# Mutations in a minibinder against the copper chaperone PCu(A)C

Methionine was the signature residue of the site on the target, the copper chaperone PCu(A)C from Betaproteobacteria, where several methionines clustered on β-strands beside a pair of histidines. The changes in binding described here were predicted rather than measured, as were the structures.

Target sequence: MTAHAADQKDTRPSTSIGTAHSPAISHAWARATVPGQAVGAAYMKIYSAVDTTLTGIESDVSRSVEVHSMRHQNGVMQMRAQKQLEVPAGQNVDLAPGGIHLMLLGLKKPLKAGESLQLKMTFVDGAGNRTIVPVRVPIRPFGQ

Starting binder, 63 residues: EELSEEEEELAMELMTLYLDMVLDERRKELGIEEGEIEFEVEVPVAEARRAARRMLRARRRAQ

Computed backbone of the complex, before any changes:
Amino acid sequence: MTAHAADQKDTRPSTSIGTAHSPAISHAWARATVPGQAVGAAYMKIYSAVDTTLTGIESDVSRSVEVHSMRHQNGVMQMRAQKQLEVPAGQNVDLAPGGIHLMLLGLKKPLKAGESLQLKMTFVDGAGNRTIVPVRVPIRPFGQ
Amino acid sequence: EELSEEEEELAMELMTLYLDMVLDERRKELGIEEGEIEFEVEVPVAEARRAARRMLRARRRAQ
């Protein structure tokens, strides 16, 4: 048993509690690139105990990162690049192929299986609390 | 035609990569580096499914 709850057990109500919460990122992965592939893609699961918004992402392997959403309707795919991603409290938001995902633009070098890339994901909740979550993203070989 | 679960997942990933590449190309054509954009594209679903099948067969032979 650690003493980790010391800052969460402060007698102060409410607004300082935002400092104890950080969105949880799990099952992060990215696909190794093939020759000629100019962009990369990363996927993960995002969970937050409070309503929060993903407002920015930085990457060590690309010039920039965007949130893309896509959906399939009757043989037509719609894709939207968007600046933010809402993360409703208590819901897992899945970033997966065919849906929401991270596009890595301006890759500095190919993404090689067995290596990892690093993301810094910035979240802002309804109270204005800003949290930067570092994420290590393993790169998977194609077909896995 | 029914695909295995693995083939379906890979086909969906290939379509995702295709759309990302189309977006990248269209931004270059429009001179827009980043930012919000939305577009629709007819997707070669049958081709993506066939490609997924070929790639999984190739992976199996390389093992």
């Amino acid at each position: 048993m650690t003493a980790h709850a010391a800052d969460q057990k402060d007698t102060r109500p409410s607004t300082s509690i935002g400092t104890a919460h950080s969105p949880a990122i799990s099952h992060a992965w990215a696909r190794a690139t093939v020759p000629g592939q100019a962009v990369g893609a990363a996927y993960m699961k995002i969970y937050s105990a409070v309503d929060t918004t993903l407002t920015g992402i930085e990457s060590d392997v690309s010039r920039s990162v965007e949130v893309h959403s896509m959906r399939h309707q009757n043989g037509v795919m719609q894709m939207r690049a968007q600046k933010q991603l809402e993360v409703p409290a208590g819901q897992n938001v899945d970033l997966a192929p065919g849906g929401i995902h991270l596009m890595l633009l301006g890759l500095k070098k190919p993404l090689k299986a067995g290596e990892s890339l690093q993301l810094k994901m910035t979240f802002v909740d309804g109270a204005g609390n800003r949290t930067i979550v570092p994420v290590r993203v393993p790169i998977r070989p194609f077909g896995q | 035609e029914e695909l295995s679960e693995e083939e379906e997942e890979l086909a969906m990933e290939l379509m995702t990569l295709y759309l990302d590449m189309v977006l990248d190309e269209r931004r270059k054509e429009l001179g827009i580096e980043e930012g919000e954009i939305e577009f629709e594209v007819e997707v070669p679903v049958a081709e993506a499914r066939r490609a997924a099948r070929r790639m999984l067969r190739a992976r199996r032979r390389a093992q």

The binder's first helix lay across the cluster, while its strand paired with the target strand carrying Met77 and Met79. Each design introduced one binder mutation into the parent, the best design up to that point, and was compared with it.

## Glu13 to Phe

Glu13 to Phe was predicted to impair binding. In the first helix, the glutamate had rested against target Arg31 and Pro97, forming a salt bridge with the arginine. The mutant could not be placed reliably, so loss of that charge pairing is only a plausible cause.

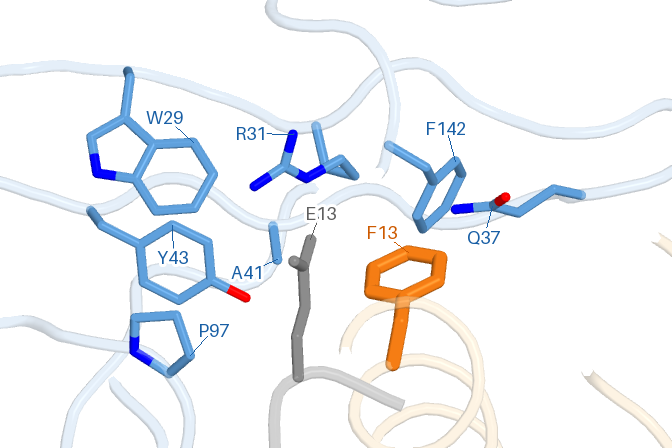
Glu13 to Phe, with the old side chain in gray, the new one in orange and target residues, including Arg31 and Pro97, in blue. Throughout, dashed lines are the polar contacts of just the one model drawn; some don't hold up in repeat predictions, and the text doesn't count them.

## Asp24 to Tyr

Asp24 to Tyr left computed binding about the same. This first-helix aspartate had touched target Val39, and the ring also reached Ala38 and Met103. A lost backbone hydrogen bond between binder Val43 and target Gly75 may have offset the broader contact.

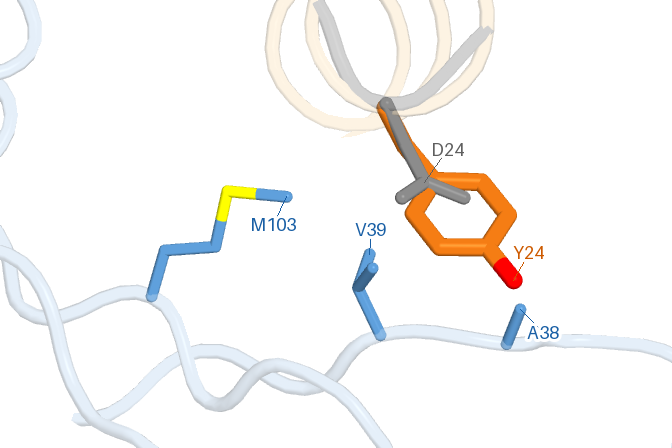
Asp24 to Tyr, with target Ala38, Val39 and Met103.

## Asp24 to Glu

With Asp24 to Glu, computed binding went down. The longer acid only grazed target Val39 and Leu105, nonpolar neighbors that offer a charge little. Binder Glu36 gained a salt bridge to target Arg80, but the same binder loop lost hydrogen bonds to target Ser64 and Glu66.

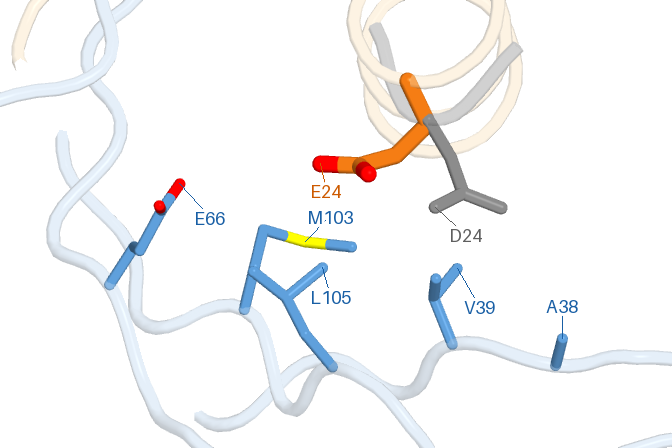
Asp24 to Glu, with target Val39, Glu66 and Leu105.

## Glu40 to Gln

Glu40 to Gln had little effect on predicted binding. The strand residue stayed against target Gln78 but gave up its hydrogen bond there and its contact with target Val76, suggesting that neither was essential.

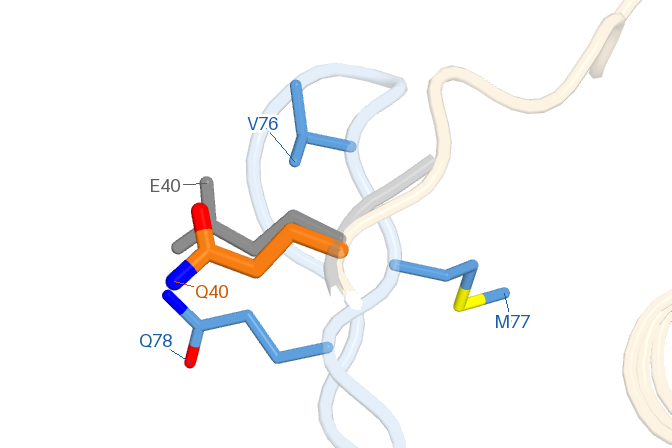
Glu40 to Gln, beside target Val76, Met77 and Gln78.

## Asp24 to Leu

Asp24 to Leu was predicted to improve binding, and this design replaced the starting binder as parent. Where aspartate had met target Val39, leucine settled against Met103. A medium-sized nonpolar side chain probably suited this hydrophobic patch, avoiding the cost of stripping water from a charge. The loop's hydrogen bonds to target Ser64 and Glu66 disappeared here too, so their loss alone was unlikely to explain the glutamate result.

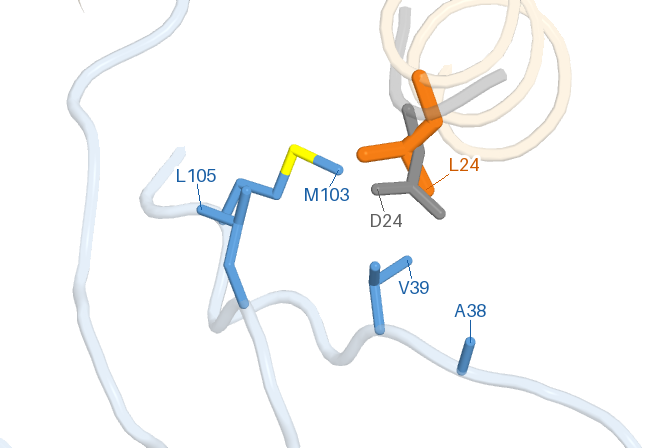
Asp24 to Leu, with target Val39, Met103 and Leu105.

## Glu42 to Pro

Computed binding held steady with Glu42 to Pro. The glutamate, in the binder's strand, had only brushed target Val76, and proline remained similarly peripheral beside Gly75 and Val76.

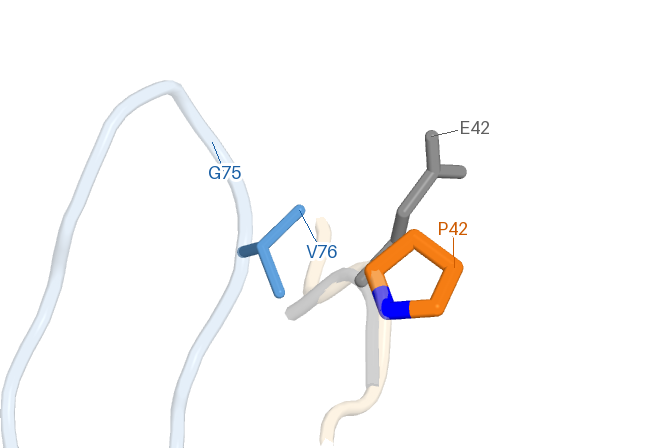
Glu42 to Pro, beside target Gly75 and Val76.

## Ile37 to Phe

Ile37 to Phe made no appreciable difference to predicted binding. Both loop residues hydrogen-bonded to target Ala81 through the backbone, which may explain the indifference to the side chain. Neighboring binder Glu36 lost its hydrogen bond to target Lys83.

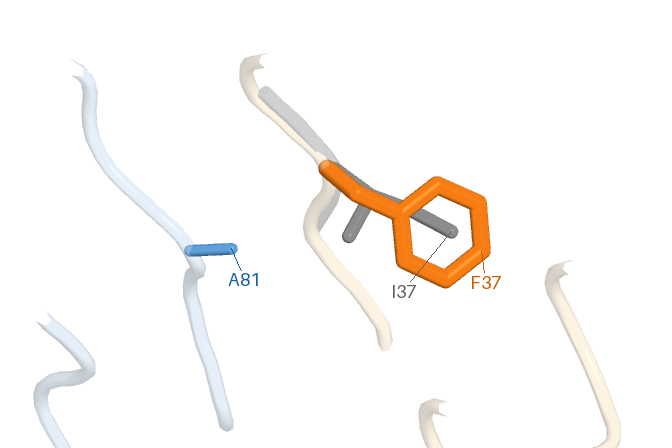
Ile37 to Phe, beside target Ala81.

## Glu36 to Asp

Glu36 to Asp was predicted to diminish binding. The shorter loop residue kept the hydrogen bond to the backbone of target Lys83 but no longer lay against Gln82 and Lys83. Reduced reach may have been responsible, although binder Leu10 and Glu38 also lost contact with target Phe142 and Arg80, respectively.

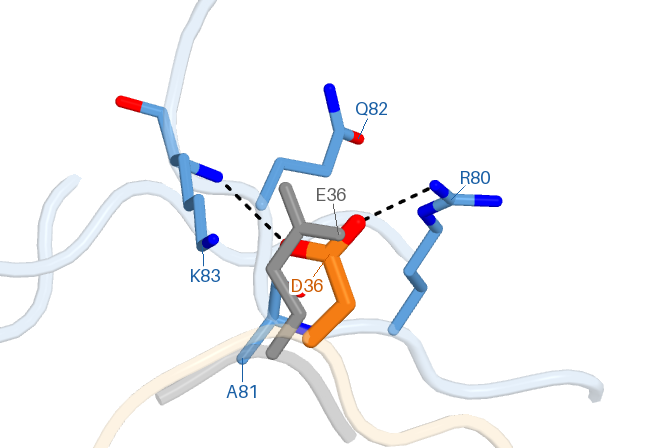
Glu36 to Asp, with target Arg80, Gln82 and Lys83.

## Leu19 to Val

Leu19 to Val was predicted to boost binding greatly and was carried forward with Leu24. Both side chains projected from the first helix onto target Met70, Met77 and Met79. Nearby contacts rearranged: binder Met12 reached target His72, binder Leu23 exchanged target His68 for Met79, and binder Val43 exchanged target Met77 for Gly75. The smaller valine may have let the helix seat better on the methionines, but the contacts did not explain the size of the gain.

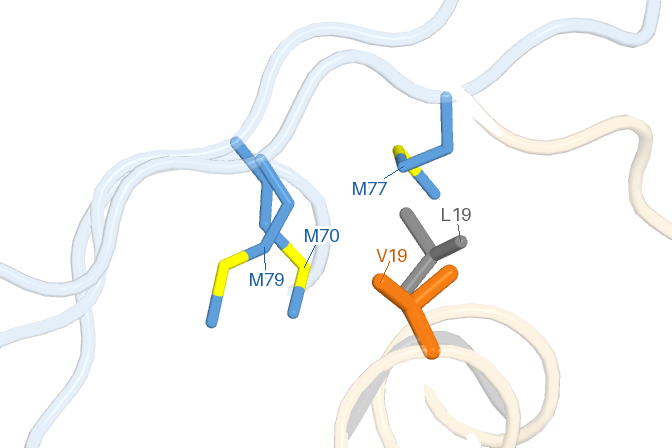
Leu19 to Val, with target Met70, Met77 and Met79.

## Leu14 to Phe

Leu14 to Phe left predicted binding essentially unchanged. The first-helix leucine had skimmed target Phe142, whereas the ring engaged it more fully. Binder Leu10 lost its hold on the same residue, so one contact may simply have replaced another.

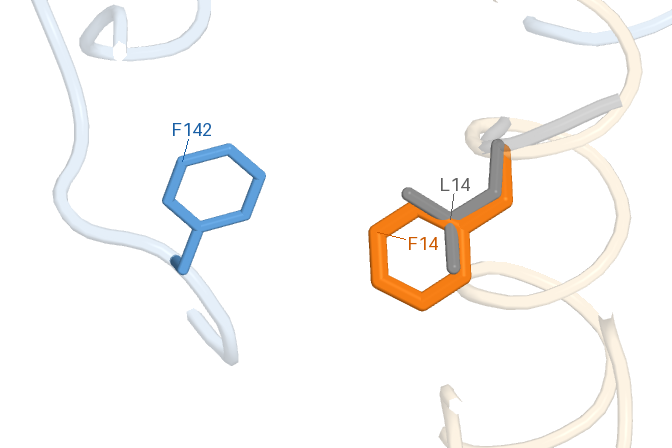
Leu14 to Phe, beside target Phe142.

## Leu17 to Met

With Leu17 to Met, computed binding stayed level. This first-helix position switched from target Gln37 to Phe142, which binder Leu14 now also engaged. The added nonpolar contact brought no evident benefit.

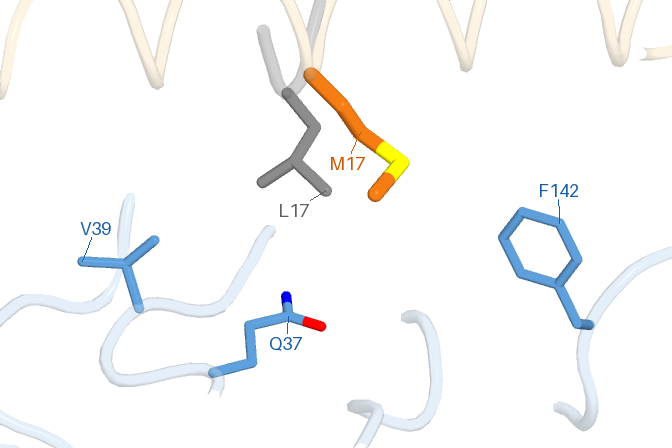
Leu17 to Met, with target Gln37, Val39 and Phe142.

## Asp20 to Tyr

Asp20 to Tyr was predicted to impair binding. From the first helix, aspartate had hydrogen-bonded to target His68 and His101. Tyrosine spread over target Val39, His68, Met79, Met103 and Leu105 but made neither bond. Binder Thr16 also lost its hydrogen bond to target Gly98, and binder Leu24 left target Val39 and Met103. Broader contact apparently could not replace a small polar group matched to the histidines.

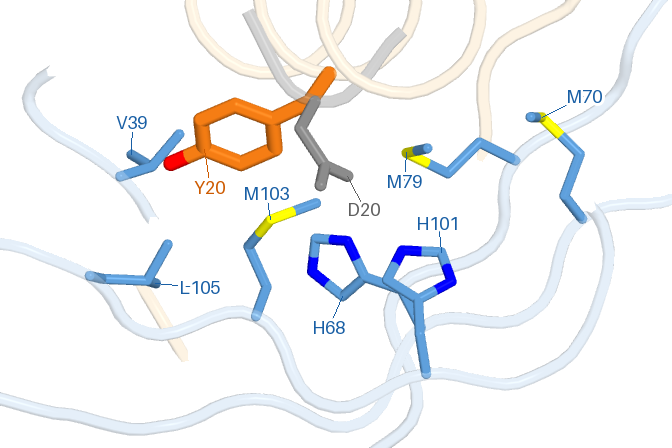
Asp20 to Tyr, with target His68, Met79, His101 and Met103.

## Phe39 to Met

Phe39 to Met was neutral for predicted binding. Both strand residues paired with the backbone of target Met79 and leaned against that residue, suggesting that an aromatic ring was unnecessary.

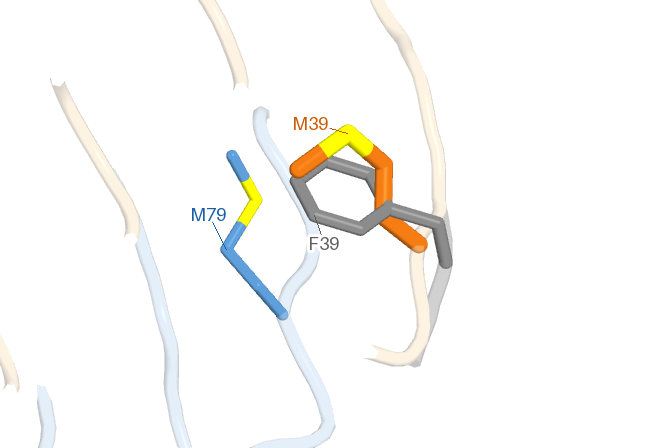
Phe39 to Met, beside target Met79.

## Val43 to Tyr

Computed binding went down with Val43 to Tyr. The strand valine had touched target Gly75 and bonded to its backbone. Tyrosine kept both interactions and also reached target His72, Val76 and Met77, so the contacts did not account for the decline.

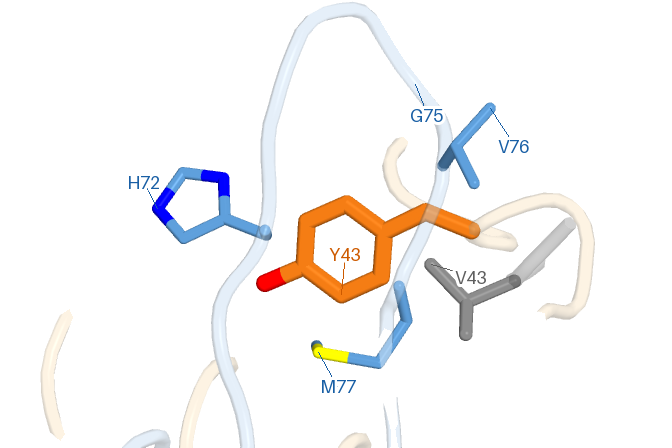
Val43 to Tyr, with target His72, Gly75, Val76 and Met77.

## Val45 to Ala

With Val45 to Ala, computed binding went up, and the design became the parent. Valine, in the second helix, had scarcely reached target His72 and Gly75. Alanine nestled against target Gly75 and Met77 and formed a backbone hydrogen bond with the glycine.

The binder also shifted, and its strand pairing slid by two residues: binder Phe39, Val41 and Val43 now bonded to target Ala81, Met79 and Met77, respectively. Binder Met15 gained contact with target Met77, while binder Val19 left target Met70 and binder Leu24 left target Val39 and Met103. The small side chain probably permitted the close backbone approach in this arrangement.

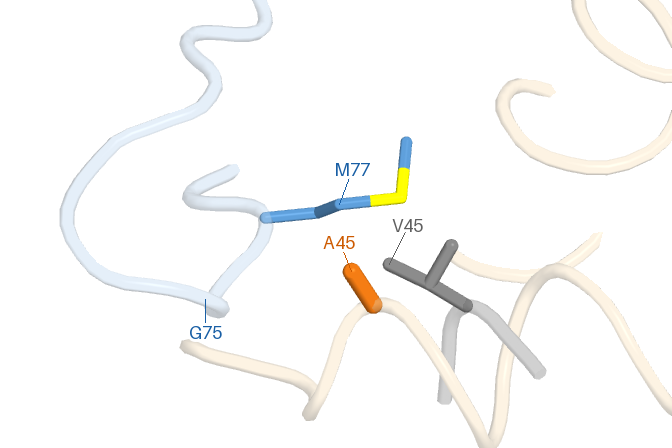
Val45 to Ala, with the old binder laid onto the new pose beside target Gly75 and Met77.

## Leu24 to Phe

Leu24 to Phe was predicted to diminish binding. Leucine had by now come to rest on target Leu105, whereas the ring lay against Ala38 and Val39. The binder moved, and its Met15, Asp20 and Leu23 lost contact with target Met77, Met79 and Arg80, respectively. Together with the neutral result for tyrosine in place of aspartate, this suggested that aromatic bulk canceled the benefit of a nonpolar residue here.

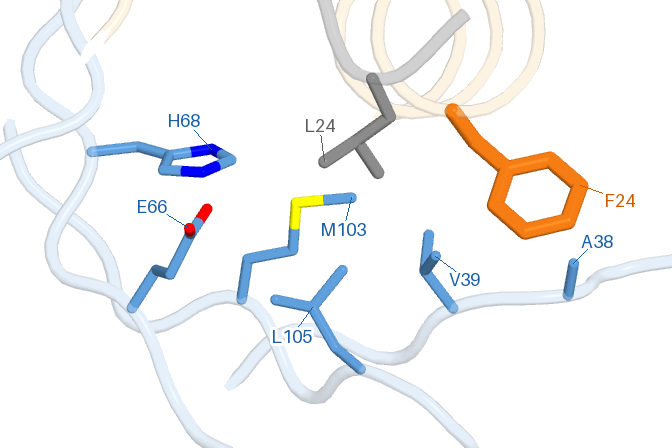
Leu24 to Phe, with target Ala38, Val39, Met103 and Leu105.

## Leu19 to Val, Asp24 to Leu and Val45 to Ala combined

The best design carried these three mutations and was predicted to improve binding greatly over the starting binder, with a confidently modelled interface.

Final sequence: EELSEEEEELAMELMTLYVDMVLLERRKELGIEEGEIEFEVEVPAAEARRAARRMLRARRRAQ

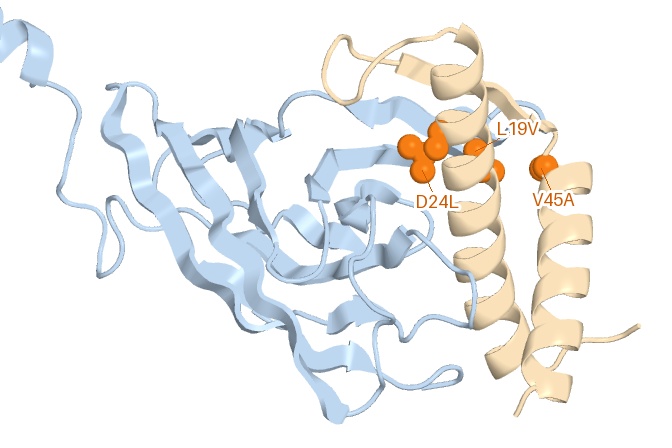
The final complex, with the target in pale blue, the binder in pale orange and side chains that differ from the start as orange spheres.

The predictions favored a helix with modest aliphatic side chains: valine at binder position 19 against the methionines, and leucine at 24 on the adjacent hydrophobic patch. They also favored keeping the binder's acids where these had partners, with Glu13 at target Arg31, Asp20 at target His68 and His101, and the longer glutamate at 36 near target Lys83. Backbone pairing through binder positions 39, 41, 43 and 45 carried the other part of the interface, with valine preferred to tyrosine at 43 and alanine to valine at 45.

Extra contact with target Phe142 gave no predicted advantage, nor did mutations at binder positions 37, 39, 40 and 42, although all were tried before the strand slid. The substitutions that the predictions disfavored most consistently were aromatic: phenylalanine at binder positions 13 and 24, and tyrosine at 20 and 43, even where the ring touched more of the target.